The target is a RanBP2-type domain-containing protein from the Fusarium solani species complex, and the sequence used may represent only one domain of it. The site spans several strands and their neighbouring loops, where charged and polar side chains lie among cysteines and exposed hydrophobic residues.

Target sequence: MPTTVTNIVRDDHTKWRCQHCQKINDMGVTHCTRCNKKRSIGAQAINQENSMIGELQITNTAGDEFWEYGDYIEVIHERYA

The starting binder is an antibody Fv: VH: QVQLQESGPGLVKPSETLSLTCTVSGFSVEDDNFHWVRQAPGKGLEWLGVIDFDGETYYNTPFTSRLTISVDTSKNQFSLKLSSVTAADTAVYYCARDYAFALDHWGQGTLVTVSS VL: EIVLTQSPDFQSVTPKEKVTITCRASQSVSLNLHWYQQKPDQSPKLLIKHARTLLSGIPSRFSGSGSGTDFTLTINSLEAEDAATYYCQQSQTELYTFGQGTKLEIK

Structure prediction before any mutation:
Amino acid sequence: MPTTVTNIVRDDHTKWRCQHCQKINDMGVTHCTRCNKKRSIGAQAINQENSMIGELQITNTAGDEFWEYGDYIEVIHERYA
Amino acid sequence: QVQLQESGPGLVKPSETLSLTCTVSGFSVEDDNFHWVRQAPGKGLEWLGVIDFDGETYYNTPFTSRLTISVDTSKNQFSLKLSSVTAADTAVYYCARDYAFALDHWGQGTLVTVSS
Amino acid sequence: EIVLTQSPDFQSVTPKEKVTITCRASQSVSLNLHWYQQKPDQSPKLLIKHARTLLSGIPSRFSGSGSGTDFTLTINSLEAEDAATYYCQQSQTELYTFGQGTKLEIK
Repeated sequence: MPTTVTNIVRDDHTKWRCQHCQKINDMGVTHCTRCNKKRSIGAQAINQENSMIGELQITNTAGDEFWEYGDYIEVIHERYA
Repeated sequence: QVQLQESGPGLVKPSETLSLTCTVSGFSVEDDNFHWVRQAPGKGLEWLGVIDFDGETYYNTPFTSRLTISVDTSKNQFSLKLSSVTAADTAVYYCARDYAFALDHWGQGTLVTVSS
Repeated sequence: EIVLTQSPDFQSVTPKEKVTITCRASQSVSLNLHWYQQKPDQSPKLLIKHARTLLSGIPSRFSGSGSGTDFTLTINSLEAEDAATYYCQQSQTELYTFGQGTKLEIK
């Protein structure tokens, strides 16, 4: 199974869901605003409609984050909710 | 290595309180989120509730008035109390650990029978 | 509440055949859909997280797909040891729910 990871953040990847406490944070914040844990492996990539679009798979020693983006989301459905 | 083990009485009388404990090893109950799930004989899995690392609880809607999940950090345990039980509460009860939004470790389960 | 409906409830299958189980959510769960296997008298075991990610140690004949409301678990070339009940579960919200289960038996 090809697993494609990238350190290029997609334009629709505007938020992240904390791997520890599940709080959704803006991508500009590297530590969760509820639990203060650093964004790390298992954090979810979240779009503006609060849909999961990917997952953080690797953080290298330089701090570069590598995300795996999946088949996702019914963006239109999230906007009506 | 993470291990979870349920313990408690196997028989509970109707109208009484079912009380179970899950002992956790390999992780601190303060660091993760822990769930209770049950399964009536021959039936599917039913999620009961969760206690998160912060002590917040979320209960499945039908159980909000009867269910209490709590933690004892000194014993690395978390517990379930279900009040006013009936025969419909007869089930195998599982405790489970939540890692990255999925239940990756489960206890072996303990059967609780509600009978006169 | 997010209701998960699995299909079929029960399936009798010949070894080596491909098996497909579906899970439909009453509202979008994006990729927050997970699959569990439960063999008789055992605890459930997580097979696939986030719709398609196999856990370490799970045979490659298992795969998952889907997003939003429609999800599929596939077993390519069924083995006798795969006889079990399979459940989907969503974690889109803090209030988790399970599908009703799909029981697979070997012919």

Nothing here has been tested in an assay: all structures and effects on binding are model predictions. Binder residues carry H: or L: for the heavy or light chain and are numbered sequentially along each, while target residues have no prefix. Each trial is compared with the parent, the best design up to that point.

The first trial changes L:His50 to Ile in CDR-L2, where the histidine hydrogen-bonds to Gln44 and rests against Met52. Predicted binding is about the same, and the parent stays. Isoleucine keeps the Met52 contact without the hydrogen bond, which suggests that this bond is dispensable.

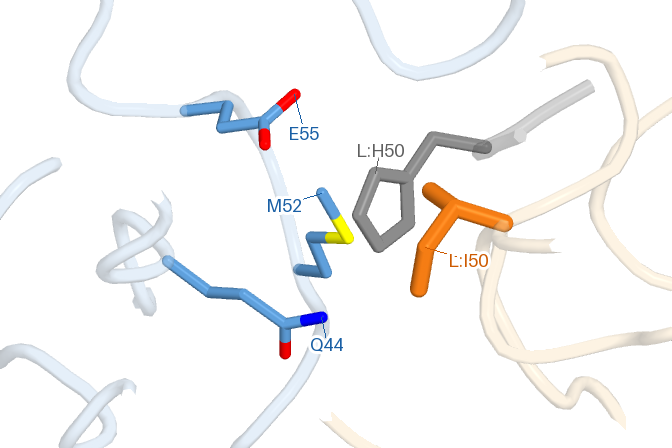
L:His50 to Ile near Gln44, Met52 and Glu55, with the old side chain gray, the new one orange and target residues blue. Throughout, dashed lines are the polar contacts of just the one model drawn; the discussion ignores those that don't recur across predictions.

In CDR-H3, H:Phe101 to Thr replaces a ring that lies against Arg17, Gln19, Gln22 and Gln44. Predicted affinity decreases. The model cannot place this variant reliably, but a small threonine probably covers too little of these long side chains.

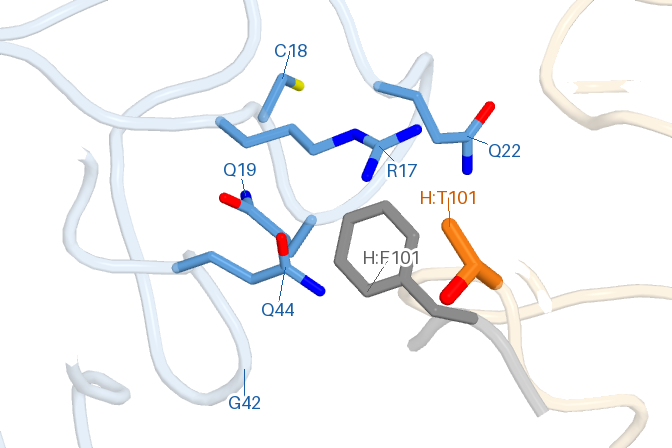
H:Phe101 to Thr among Arg17, Gln19, Gln22 and Gln44.

L:Ser28 to Tyr alters a CDR-L1 residue with no persistent target contact. The mutation is expected to hurt and is dropped. No dependable structure of the complex emerges, so the contacts leave the loss unexplained.

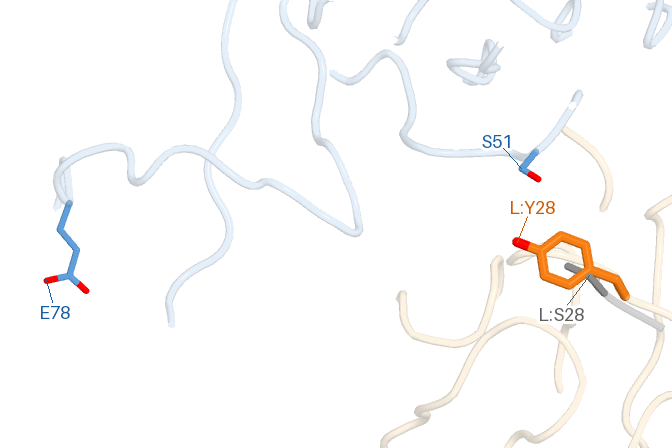
L:Ser28 to Tyr, shown with Ser51 and Glu78.

Next comes L:Thr53 to Lys, at a CDR-L2 position that also lacks a lasting contact. Predicted binding is stronger, and the variant becomes the parent. Lysine forms salt bridges with Glu55 and Glu68 and a hydrogen bond to Gln57, while L:Arg52 pairs with Asp71. A long, positive side chain apparently reaches an acidic patch that threonine cannot.

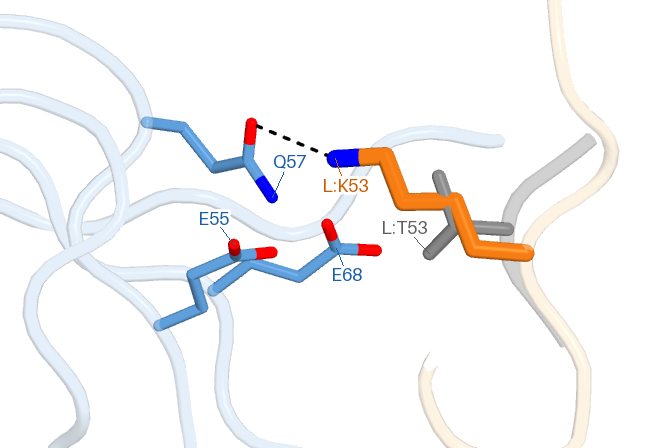
L:Thr53 to Lys beside Glu55, Gln57 and Glu68.

H:Asp31 to Ile changes a CDR-H1 residue that hydrogen-bonds to His20 through its backbone. Predicted affinity hardly moves, so aspartate stays. The bond survives, as is reasonable for one made by the main chain.

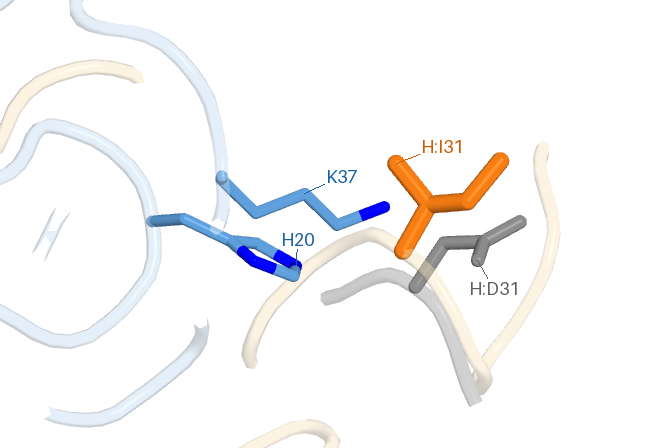
H:Asp31 to Ile near His20 and Lys37.

The following trial combines H:Phe101 to Gln, L:Ser30 to Thr and L:Glu94 to Ser. The phenylalanine covers Arg17 and the nearby glutamines, the serine touches Ser51 and Met52 and bonds to the Met52 backbone, and the glutamate grazes Gln22. By the model, this variant is far less likely to bind. Its placement is uncertain. Losing the ring may contribute, as the earlier H:Phe101 trial suggests, but the effects cannot be separated.

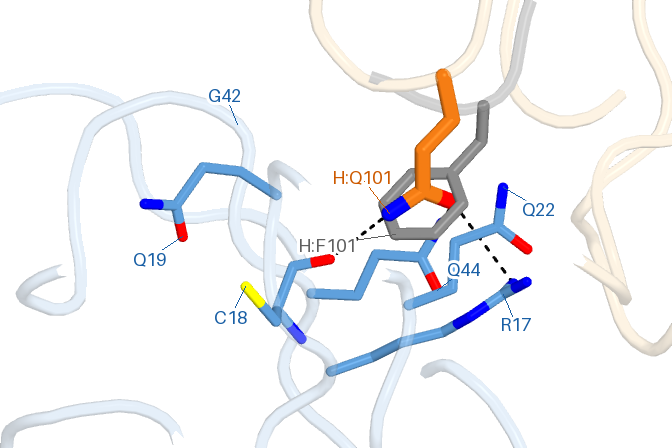
H:Phe101 to Gln among Arg17, Gln19, Gln22 and Gln44.

In CDR-H2, H:Asp54 to Asn neutralizes a residue that forms a salt bridge with Arg34. Predicted affinity increases, and the mutation is kept. Asparagine only brushes Cys35, and H:Asp52 also loses its bridge to Arg34. Meanwhile H:Tyr58 hydrogen-bonds to that arginine, H:Phe53 meets Lys37 and L:Glu94 settles against Gln22. Having fewer closely spaced negative charges may let the loop sit more favorably.

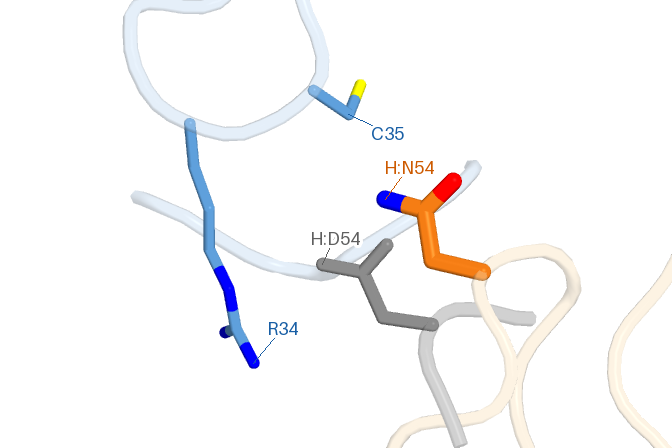
H:Asp54 to Asn beside Arg34 and Cys35.

H:Phe53 to Gln, L:Lys49 to His and L:Ser91 to Val are tried together. In the parent, the ring contacts His20, Cys21, Cys35 and Lys37, the framework lysine just reaches Glu55, and the serine backbone bonds to Arg17. Predicted binding is much weaker, and the set is discarded. With no reliable model of the complex, the loss cannot be traced to any one mutation.

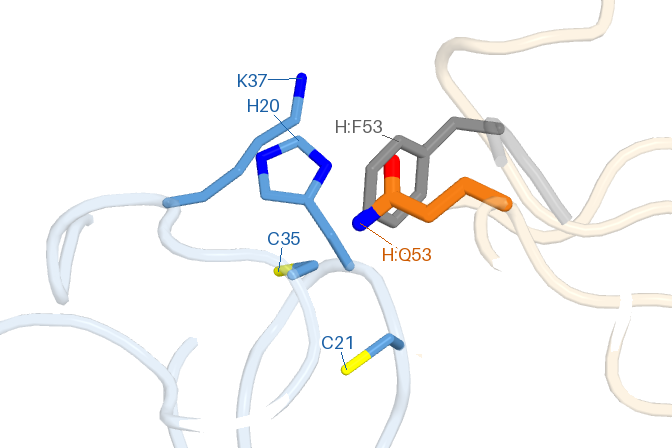
H:Phe53 to Gln near His20, Cys21, Cys35 and Lys37.

L:Tyr96 to Leu replaces a CDR-L3 side chain that hydrogen-bonds to Gln22. Predicted affinity decreases sharply. Leucine makes no stable contact, and the packing of L:Glu94 on Gln22 and of L:Leu31 on Ile53 disappears too. The position seems to need tyrosine's reach and hydroxyl group.

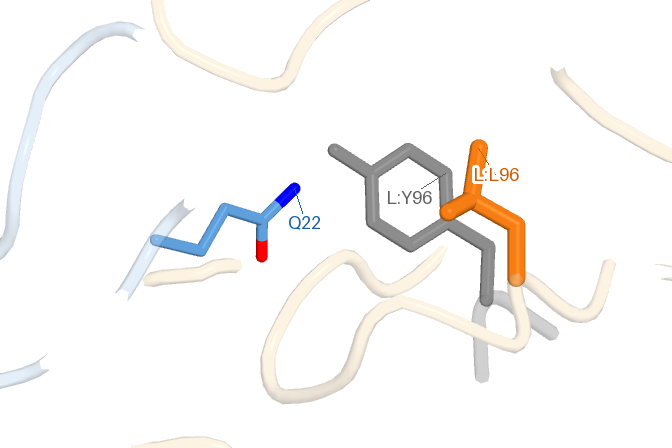
L:Tyr96 to Leu, shown with Gln22.

H:Asp98 to Tyr enlarges a CDR-H3 residue in marginal contact with Gln22. The model finds this variant less likely to bind. Tyrosine bonds to the Gln19 backbone and lies against His20 and Gln22, and some contacts appear elsewhere, but H:Phe53, L:Leu31 and L:Glu94 lose packing on Lys37, Ile53 and Gln22, respectively. Accommodating the ring may cost more than its contacts return.

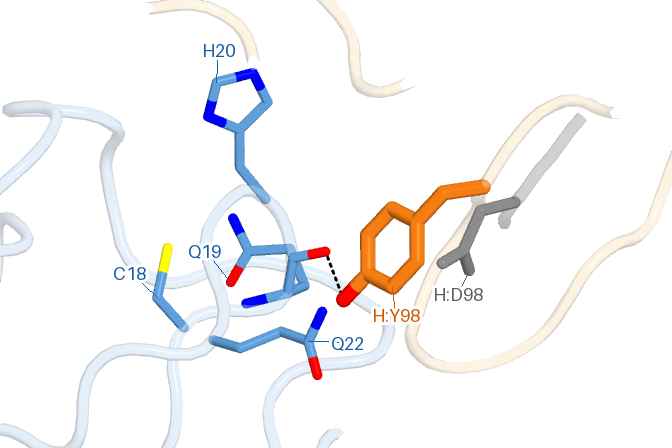
H:Asp98 to Tyr beside Gln19, His20 and Gln22.

H:Phe53 to Val shrinks the CDR-H2 side chain that spans His20, Cys21, Cys35 and Lys37. This mutation is expected to help, and it passes into the parent. Valine retains only the His20 and Cys21 contacts. A compact hydrophobic group may fit this target loop more comfortably, although the contacts alone do not explain the gain.

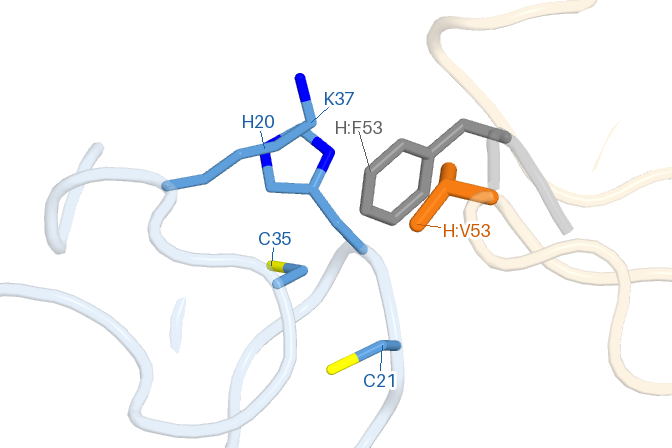
H:Phe53 to Val near His20, Cys21, Cys35 and Lys37.

H:Asp31 to Ser returns to the residue whose backbone bonds to His20. Predicted binding is essentially unchanged, and the parent stands. Serine touches His20 only lightly. Together with the isoleucine result, this suggests that side-chain identity matters little here.

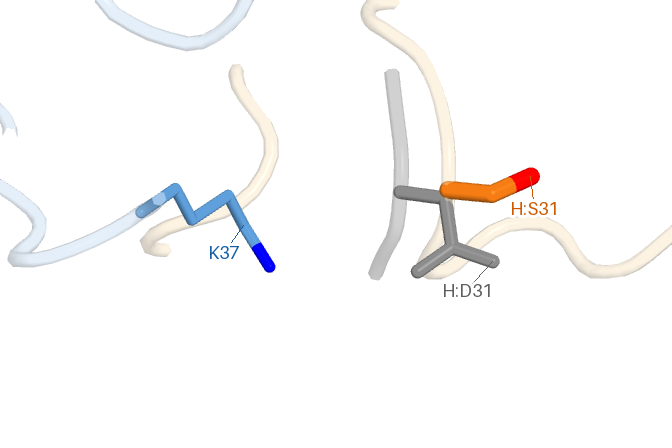
H:Asp31 to Ser, shown with Lys37.

In CDR-L3, L:Ser91 to Glu puts a negative charge on a residue whose backbone bonds to Arg17. A large decrease in predicted affinity follows. Glutamate keeps that bond and adds a salt bridge to Arg17, but L:Gln92 loses its own backbone bond to the arginine, L:Ser30 loses its packing on Met52, and L:Leu31 trades Ile53 for Tyr72. The longer side chain probably disturbs the seating of the light chain despite its complementary charge.

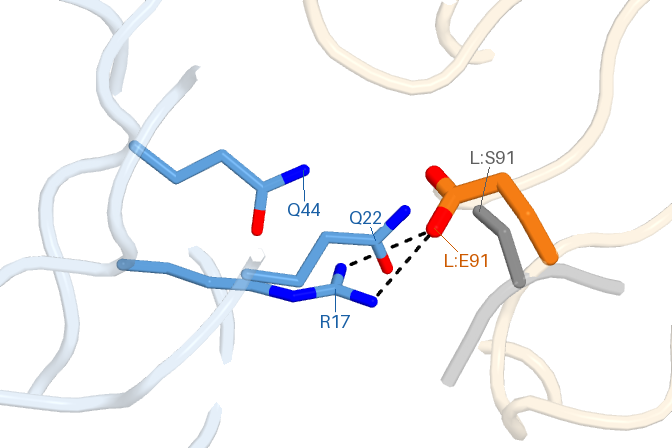
L:Ser91 to Glu beside Arg17, Gln22 and Gln44.

Another trial joins H:Glu56 to Lys, H:Phe101 to Asn and L:Ser30 to Gly. The glutamate skims Arg34, the ring lies over Arg17 and the glutamines, and the serine holds Ser51 and Met52. The combination is expected to hurt greatly and is not kept. No trustworthy binding geometry is found. The result again fits a need for H:Phe101, though the charge reversal or the flexible glycine could also contribute.

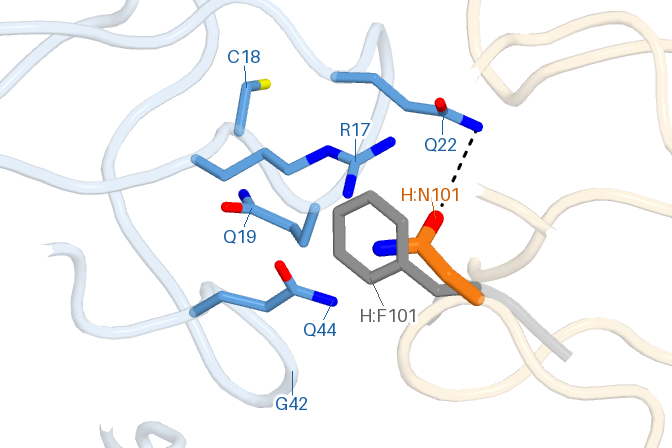
H:Phe101 to Asn among Arg17, Gln19, Gln22 and Gln44.

H:Asp52 to Met is combined with L:Asn32 to Tyr and L:Thr93 to Trp. In this parent the aspartate again pairs with Arg34, the asparagine bonds to Gln44 and touches Met52, and the threonine lies at the fringe of Arg17 and Gln22. Predicted binding is far weaker, so the parent remains. The complex is not modelled with confidence; crowding by the larger rings and loss of the charge pair are both possible causes.

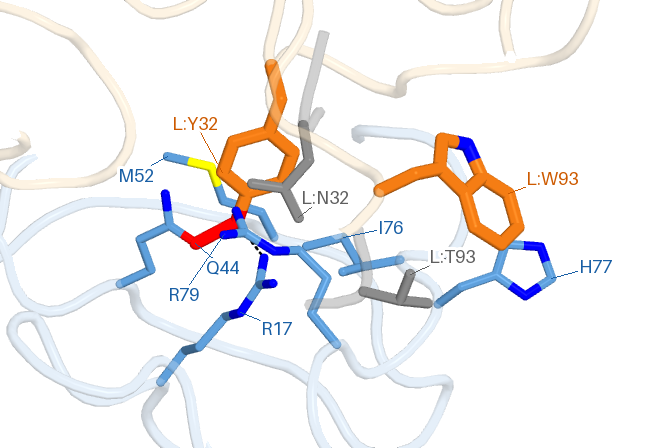
L:Asn32 to Tyr and L:Thr93 to Trp, shown with Arg17, Gln44 and Met52.

H:Asn33 to Ser, H:Phe34 to Val and H:Tyr99 to Arg are made together. The asparagine bonds to the His20 backbone, the phenylalanine has no regular target contact, and the tyrosine grazes Ile41. By the model, the variant is more likely to bind, and it is retained. None of the new residues contacts the target steadily, but the H:Glu30 backbone now bonds to Lys37 and H:Asn54 rests against Cys35. The benefit may come indirectly from repositioned loops and cannot be assigned to one mutation.

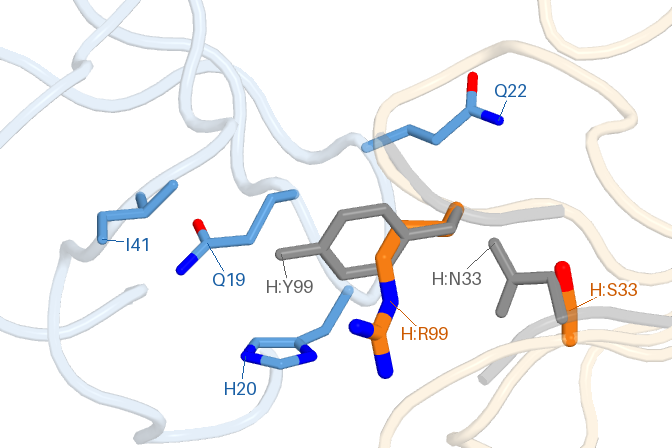
H:Asn33 to Ser and H:Tyr99 to Arg, shown with Gln19, His20, Gln22 and Ile41.

The best design overall carries L:Thr53 to Lys, H:Asp54 to Asn, H:Phe53 to Val, H:Asn33 to Ser, H:Phe34 to Val and H:Tyr99 to Arg. Its predicted binding is far stronger than that of the start, and its interface is modelled with confidence.

Final sequence: VH: QVQLQESGPGLVKPSETLSLTCTVSGFSVEDDSVHWVRQAPGKGLEWLGVIDVNGETYYNTPFTSRLTISVDTSKNQFSLKLSSVTAADTAVYYCARDRAFALDHWGQGTLVTVSS VL: EIVLTQSPDFQSVTPKEKVTITCRASQSVSLNLHWYQQKPDQSPKLLIKHARKLLSGIPSRFSGSGSGTDFTLTINSLEAEDAATYYCQQSQTELYTFGQGTKLEIK

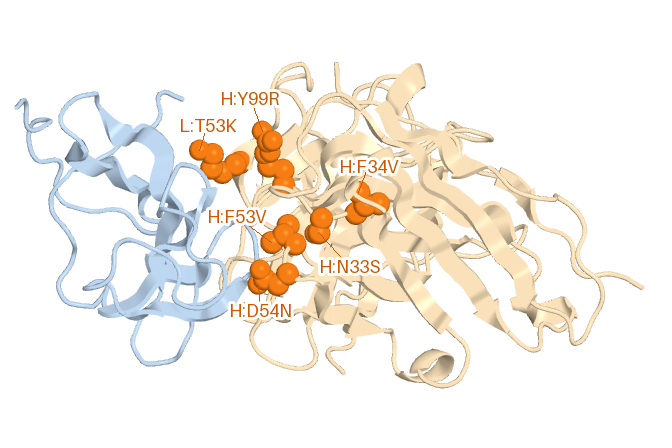
The final complex, with the target pale blue, the binder pale orange and side chains that differ from the start as orange spheres.

Against this target, the predictions favor an aromatic ring at H:101 over Arg17, Gln19, Gln22 and Gln44, a tyrosine at L:96 to bond with Gln22, and a small serine at L:91, whose backbone joins that of L:Gln92 in holding Arg17. Around Met52 and Gln44, the modelled interface uses packing and hydrogen bonds from L:Ser30, L:Leu31 and L:Asn32, although none is tested alone. The acidic patch at Glu68 favors lysine at L:53. In CDR-H2, the preference is for compact valine at H:53 against His20 and Cys21 and neutral asparagine at H:54 beside Cys35, with H:Asp52 left to pair with Arg34.

H:31 and L:50 tolerate the substitutions tried. The predictions argue against removing the rings of H:Phe101 or L:Tyr96, placing tyrosine at H:98 or L:28, and placing glutamate at L:91. A new salt bridge or hydrogen bond is not expected to be enough when it displaces the packing elsewhere in the interface.